The starting design was a 67-residue minibinder that rested its helices against a TPM domain-containing protein from an unclassified Chryseobacterium and ran its C-terminal strand alongside one of the target's strands. All structures and binding effects described here were computed, and none is an experimental observation.

Target sequence: MRFSLILLVFALLACKPASNEAVLPSEFQFEKQIGYVNDFTDILTMEQENKLEKIFSDYDLSSTNELGVLTIDSITPFTDINKFGDAVLNDWRFGKDDKFNGLLIIISPKERQASIRFGSGIQKYISDKEAKTIMDQVLIPEFKNENYYSGVLNAVKVIKQKLDKKTDEL

Starting binder: DEEERRRFFELVYEIPSDLTAELRAGASPDDLARARAIARALGATDDDLERYLDFLARTATVGVDFD

Co-folded model of the target and the binder:
């Protein structure tokens, strides 16, 4: 039995007015996700990007958890990186829909802001307090000195250790 | 769904950061009423707001400035 392909019929008979998009109407678009590492500001070398991409892809295969990095020059039209991250996380659908197991490190070198954003599937193993500790003690000290690769790599080591704890108990 | 993503973007943008923080931390009835008023002013449905609130409940964030 095979209706493996149901043609999805899009009824685009009427486009809604743009009045519901009163935010920088035609010019705003999120960057499209290109992988686990999304360095749109060139703060990582190609070698550093490739190393992180492999670390994250291997971890997705072994654990199903989706870890990633986004770097951006500007969070406009937002002024709050947390709101920007909410919008990006929803647009990219980062993490598996049924697991909410995405974690995204967002860096704006120009704005000098950073965010760790994670779903409830990650919260089971990394509390908000622990995430704040990783931010304050691992990421920010490195980011203040523009050591973005080292900051991300060190944070990812701690994050993986915390996520792997449940499997070690068995 | 592109329309759902537009509504989500509008809710994220238009709801003030302090209200977003309160909604994420465990919204009071007053916070929910304020969020509903904003959603209705945008033409968002109750389902659009419910998806936004569910997203906030299922995600966490830690963000800071680094000097």
């Amino acid at each position: 039995m095979r209706f493996s392909l149901i043609l999805l019929v899009f009824a685009l008979l009427a486009c809604k007015p743009a009045s519901n998009e009163a935010v920088l109407p035609s010019e705003f678009q999120f960057e499209k996700q290109i992988g686990y590492v999304n360095d749109f500001t060139d703060i990582l070398t190609m070698e550093q990007e490739n190393k992180l991409e492999k670390i994250f892809s291997d971890y997705d295969l072994s654990s199903t958890n989706e870890l990633g990095v986004l770097t951006i020059d500007s969070i406009t039209p937002f002024t709050d990186i947390n709101k920007f991250g909410d919008a990006v996380l929803n647009d990219w659908r980062f993490g598996k829909d049924d697991k909410f197991n995405g974690l995204l490190i967002i860096i704006s070198p120009k704005e000098r802001q950073a965010s760790i954003r994670f779903g409830s599937g990650i919260q089971k193993y990394i509390s908000d307090k622990e995430a704040k500790t990783i931010m304050d003690q691992v990421l920010i000290p490195e980011f203040k000195n523009e050591n973005y690769y080292s900051g991300v790599l060190n944070a990812v080591k701690v994050i993986k250790q915390k996520l792997d704890k449940k499997t070690d108990e068995l | 769904d592109e329309e759902e993503r537009r509504r989500f973007f509008e809710l994220v943008y238009e709801i003030p950061s302090d209200l977003t923080a309160e909604l994420r931390a465990g919204a009071s009835p007053d916070d929910l009423a304020r969020a509903r008023a904003i959603a209705r002013a945008l033409g968002a449905t109750d389902d659009d707001l419910e998806r936004y609130l569910d997203f906030l409940a299922r995600t966490a964030t830690v963000g800071v400035d680094f000097d």

In the binder's first helix, F9, V12 and Y13 gathered around target F78, with F9 also reaching target F28 and F30. Binder R24 in the second helix and F55 in the fourth faced the target helix bearing D86, L89 and N90. Along the binder's strand, A60, V62, V64 and F66 made backbone hydrogen bonds to target F118, I116, A114 and R112, respectively. Each step was made on, and compared with, the incumbent, meaning the best design up to that point.

Step 1 introduced R7N/R24K. R7, in the first helix, had no steady target contact, while R24 formed a salt bridge with target D86 close to the like-charged target R117. The variant severely underperformed the starting design in silico and was dropped. It could not be placed confidently on the target. Lysine keeps the charge but may have lacked arginine's reach and hydrogen-bonding geometry, although R7N could also have contributed.

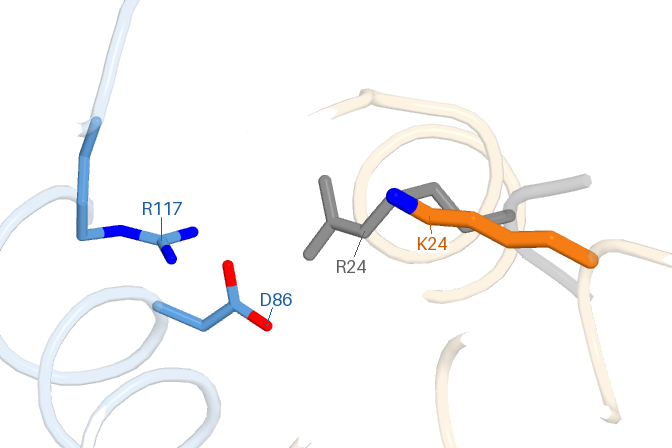
R24K overlaid on the earlier pose near target D86 and R117, with the old side chain gray, the new one orange and target residues blue. These views use one predicted model apiece and draw its polar contacts as dashes; the text counts only contacts that most of the models share.

Step 2 was E14L/F66D. E14 ended the first helix without a steady partner, whereas F66 lay among target R112, Q113, A114, I140, F143, K144 and Y148. The pair was predicted to be highly damaging, and no reliable binding mode emerged. Replacing an aromatic ring with a short carboxylate in this partly hydrophobic pocket was the likelier cause.

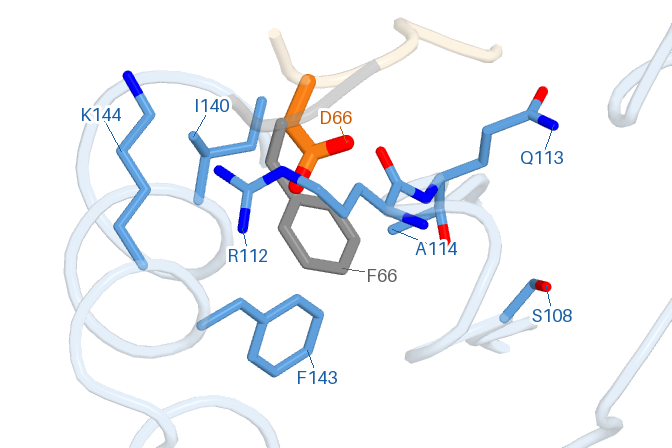
F66D among target R112, I140, F143 and K144.

Step 3 combined R6K/A60G. R6, in the first helix, made no lasting contact, and A60 met target F118 through both packing and a backbone bond. The substitutions were predicted to be tolerated, without displacing the incumbent. K6 touched target S26, binder Y13 gained target P25, and G60 kept only the backbone bond, suggesting that the alanine methyl was dispensable.

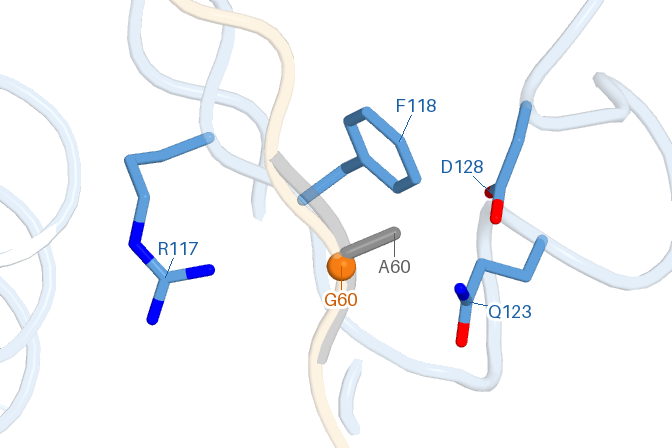
A60G beside target F118 and Q123.

Step 4 tried E14R/V64H, changing the unengaged E14 and a strand valine that rested on target M135 and I140. This design underperformed in silico and was set aside. R14 hydrogen-bonded to the backbone of target A22, and H64 retained the valine's contacts while adding a bond to target D86's fellow aspartate, D136. However, binder V12 lost its packing on target D86, and binder D67 lost its bond to target R112. A polar ring may have suited the nonpolar patch poorly.

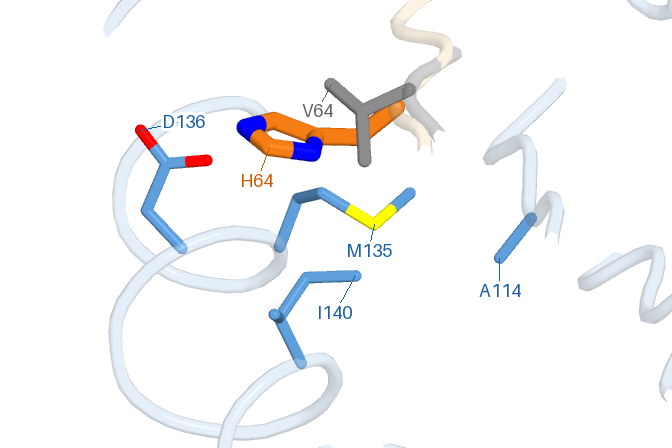
V64H with target A114, M135, D136 and I140.

Step 5 made D65E/F66W near the strand's end, where D65 only grazed target R112 and Q113 and F66 occupied the pocket by target I140 and F143. The variant outperformed the starting design in silico and became the incumbent. E65 now lay against target Q113. W66 kept the strand pairing and most of the packing, though not target Y148, and binder Y13 gained target P25. The longer acid or the broader ring may have fitted more closely, but their effects were not separated.

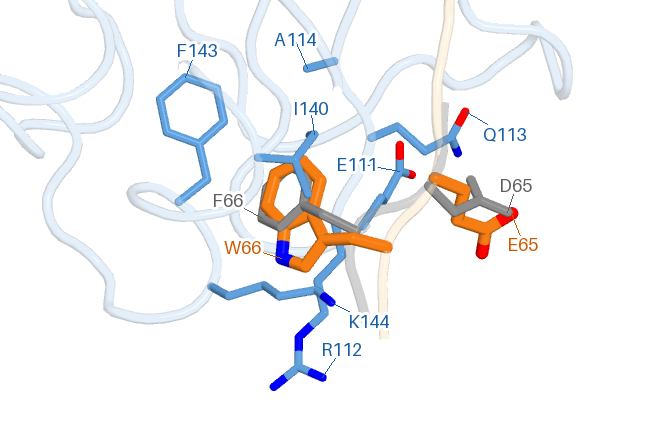
D65E/F66W near target R112, Q113, I140 and F143.

Step 6 placed F9Y/E10Q in the first helix. In the incumbent, F9 touched target P25, F28, F30 and F78, while E10 had no steady partner. Predicted binding was essentially unchanged, and neither substitution was kept. Y9 met target S26, F28 and A87, and Q10 also reached S26. Binder T59 and A60 picked up target L89 and Q123, respectively. One set of contacts had apparently been traded for another of similar value.

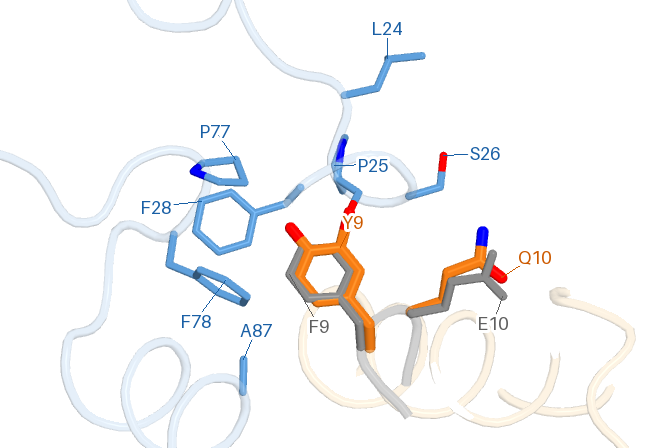
F9Y/E10Q with target S26, F28, F78 and A87.

Step 7 tested V12D/T61Q. V12 sat against target F78, K83 and D86, and T61 hydrogen-bonded from the strand to target N82, S115 and R117. The result was level with the incumbent in silico and was not adopted. D12 formed a salt bridge with target K83 but lay near the negative D86, while Q61 kept a hydrogen bond only to target R117. Binder T20 gained a bond to target K83 as binder Y13 lost one. Gains and losses plausibly cancelled.

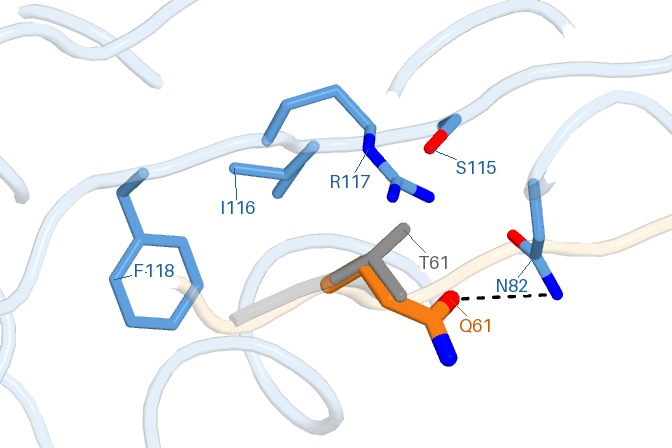
T61Q beside target N82, S115 and R117.

Step 8 brought in S17D/R58L. S17, in the second helix, hydrogen-bonded to target D80. R58, in the fourth, leaned on target F100 and paired its backbone with target S120. The changes were predicted to be severely damaging, leaving the binder's placement uncertain. Repulsion between the new aspartate and target D80 was one plausible cause, and loss of the long arginine side chain was another.

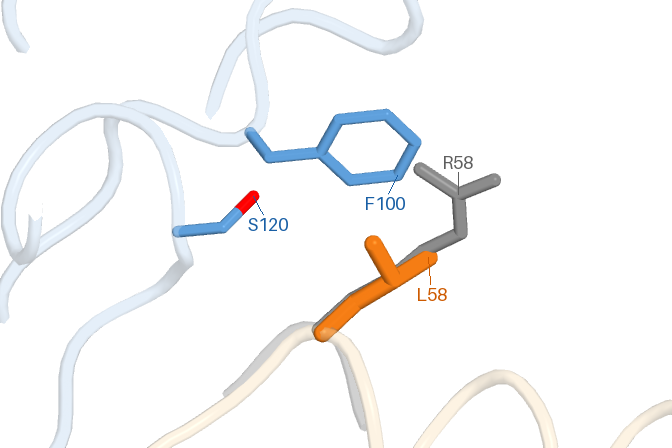
R58L near target F100 and S120.

Step 9 was R24M/V62L. R24 supplied the salt bridge to target D86, and V62 tucked against target A131 and K132 while its backbone bonded to S115 and I116. In silico, the design underperformed by a wide margin and gave no dependable complex. Methionine could not form the salt bridge, and the larger leucine may have crowded the paired strands.

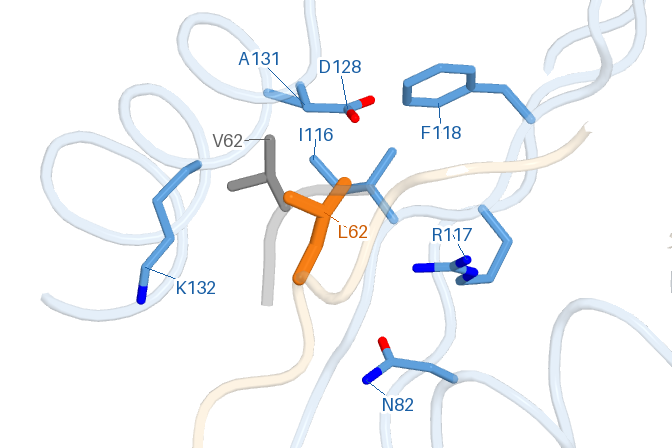
V62L among target I116, A131 and K132.

Step 10 paired V12A/R24Y, altering the valine on target F78, K83 and D86 and the arginine that also engaged D86. Predicted binding fell sharply, with no trustworthy pose. Since position 12 had accepted aspartate in step 7, suspicion fell more on the missing arginine, though alanine offered neither valine's bulk nor aspartate's charge.

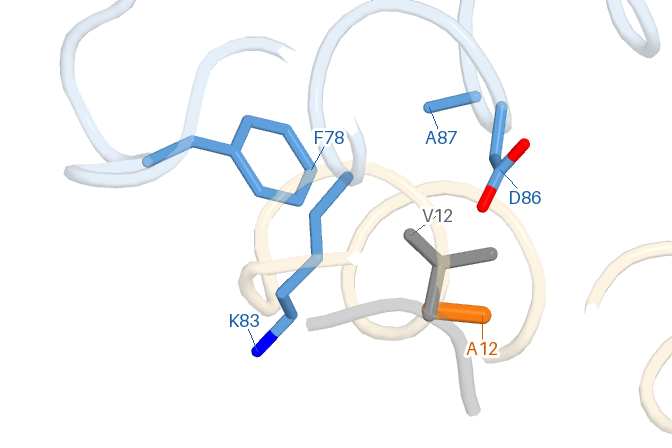
V12A superimposed on the earlier pose, with target F78, K83 and D86.

Step 11 applied F8L/E65L. F8 reached from the first helix to target N90, and E65 touched target Q113. This combination was predicted to be very damaging. Its position on the target was unresolved, so contacts could not explain the loss. The ring at position 8 may have supported the binder's helices as well as the interface.

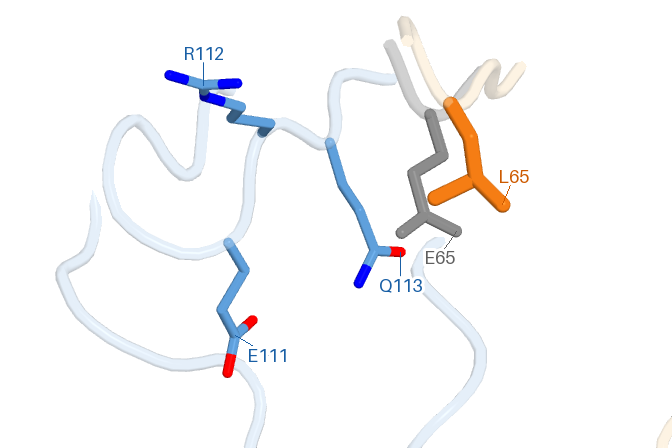
E65L laid over the earlier pose beside target E111, R112 and Q113.

Step 12 enlarged strand side chains with A60I/V62F. A60 had rested on target F118, and V62 on target A131 and K132. The variant underperformed in silico and was not retained. Backbone pairing survived, I60 added target Q123, and F62 contacted target F118, D128 and A131 while leaving K132. The extra bulk reached new neighbors but probably fitted this stretch less comfortably.

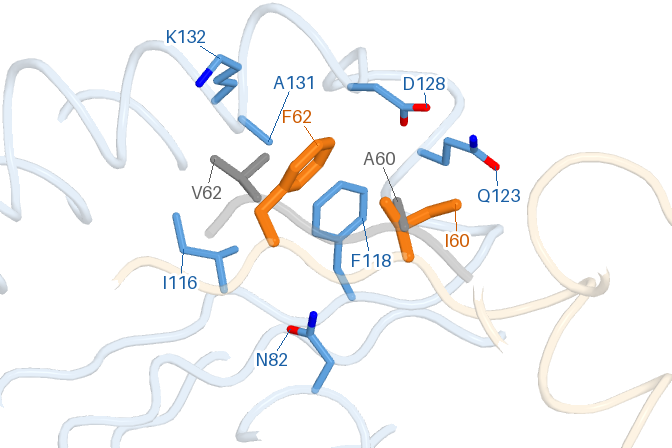
A60I/V62F with target F118, Q123, D128 and A131.

Step 13 introduced I15M/F55T. The loop residue I15 bonded through its backbone to target K83, while F55 covered target D86, L89 and N90. A large loss of binding was predicted, and no convincing arrangement was found. Threonine, small and less favorable in helices, was probably a poor replacement for the ring, although I15M was not tested alone.

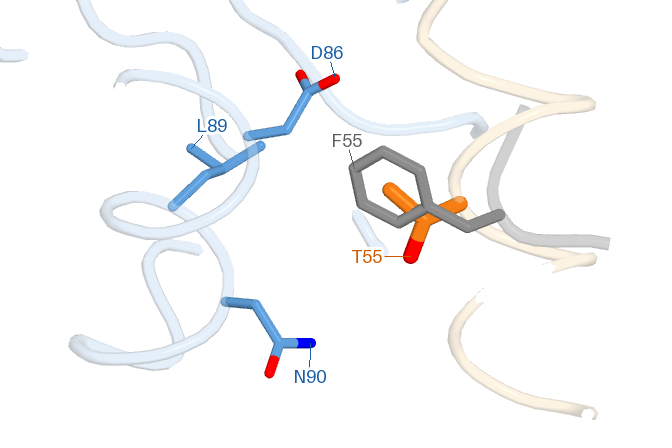
F55T facing target D86, L89 and N90.

Step 14 made E65D/W66L, changing the glutamate on target Q113 and the tryptophan in the pocket by target I140 and F143. The pair was predicted to be damaging, so the incumbent stood. D65 made only glancing contact, and L66 kept target R112, Q113 and F143 but lost A114, I140 and K144. A new salt bridge from binder D67 to target R112 did not make up the difference. Leucine seemed too small to span the pocket.

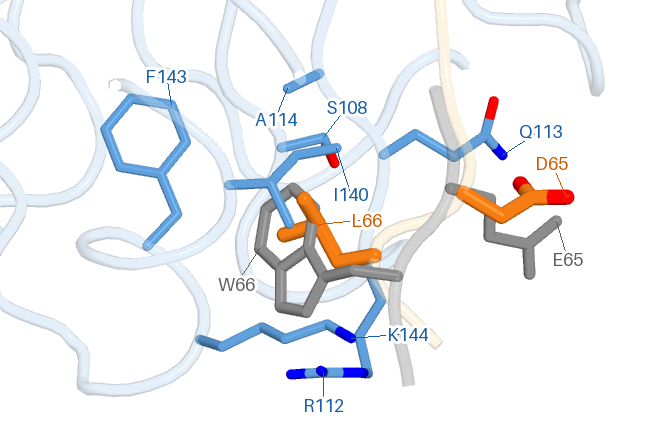
E65D/W66L near target R112, Q113, I140 and F143.

Step 15 tried V12R/V62D on the valines that met target F78, K83 and D86 and target A131 and K132, respectively. The design underperformed drastically in silico and had no well-defined pose. R12 may have repelled target K83, while D62 would have brought a negative charge into a packing site near target D128.

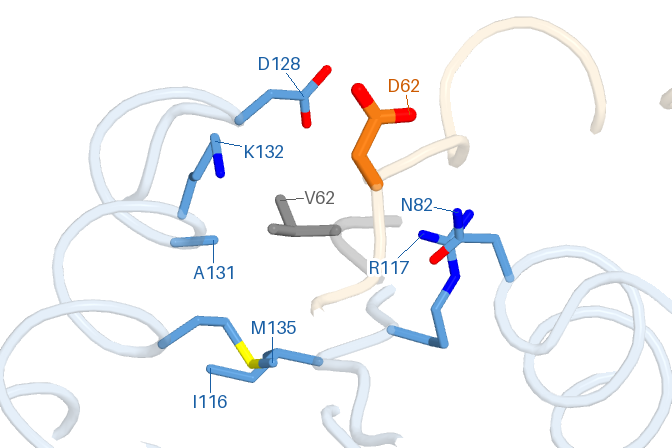
V62D with target D128, A131, K132 and M135.

Step 16 combined R51Y/A60G. R51, in the fourth helix, had no steady target contact, and A60 lay on target F118. The substitutions were predicted to be advantageous, and both entered the incumbent. Y51 packed against target N90 and hydrogen-bonded to it, while G60 kept its backbone bond to target F118. Because A60G had been part of a neutral pair in step 3, tyrosine was the likelier source of the gain, though it was never isolated.

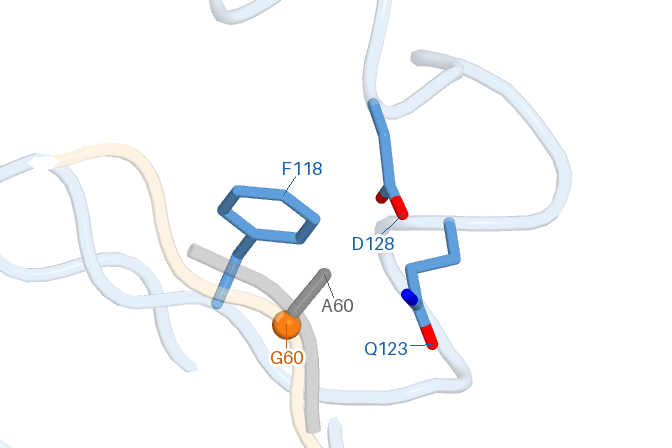
A60G near target F118, Q123 and D128.

Step 17 tested F8W/F55M. Both phenylalanines touched target N90, and F55 also covered target D86 and L89. The variant greatly underperformed the incumbent in silico and was discarded. W8 still met target N90, but M55 merely brushed D86 and N90. Binder Y51 lost its hydrogen bond, binder V12 left target D86, and binder Y13 exchanged target P25 for L24. Losing the ring at 55, perhaps with crowding from W8, appeared to unsettle the helical interface.

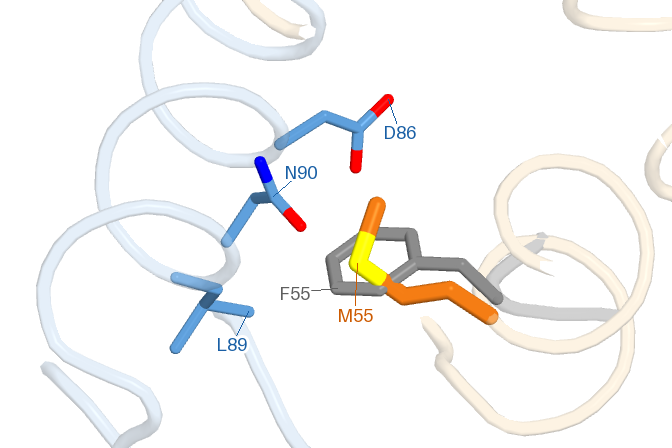
F55M beside target D86, L89 and N90.

The best design overall carried R51Y/A60G/D65E/F66W. It far outperformed the starting design in silico, and its interface was predicted with confidence.

Final binder: DEEERRRFFELVYEIPSDLTAELRAGASPDDLARARAIARALGATDDDLEYYLDFLARTGTVGVEWD

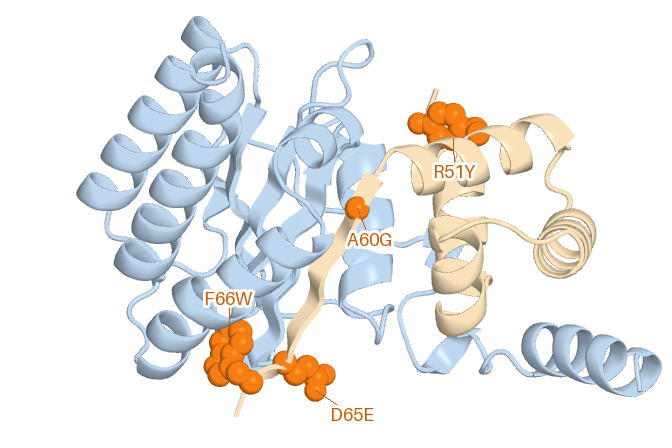
The final complex, with the target pale blue, the binder pale orange and side chains that differ from the start shown as orange spheres.

For this target, the predictions favored a binder strand paired with target R112 to F118, carrying glycine or alanine at 60, compact valines at 62 and 64, and a large aromatic residue at 66, best seen as W66 together with E65. Variants with more bulk at 60 and 62, aspartate at 62, histidine at 64, or leucine or aspartate at 66 all fared worse.

On the binder's helices, the predictions favored R24 opposite target D86, serine at 17 beside target D80, and aromatic F8, Y51 and F55 around target N90. Binder position 9 accepted phenylalanine or tyrosine, and position 12 accepted valine or aspartate next to target K83. Since substitutions always came in pairs, these preferences remained inferences. The most consistent warning was against replacing binder R24 or F55, as every variant that did so showed a large loss in predicted binding.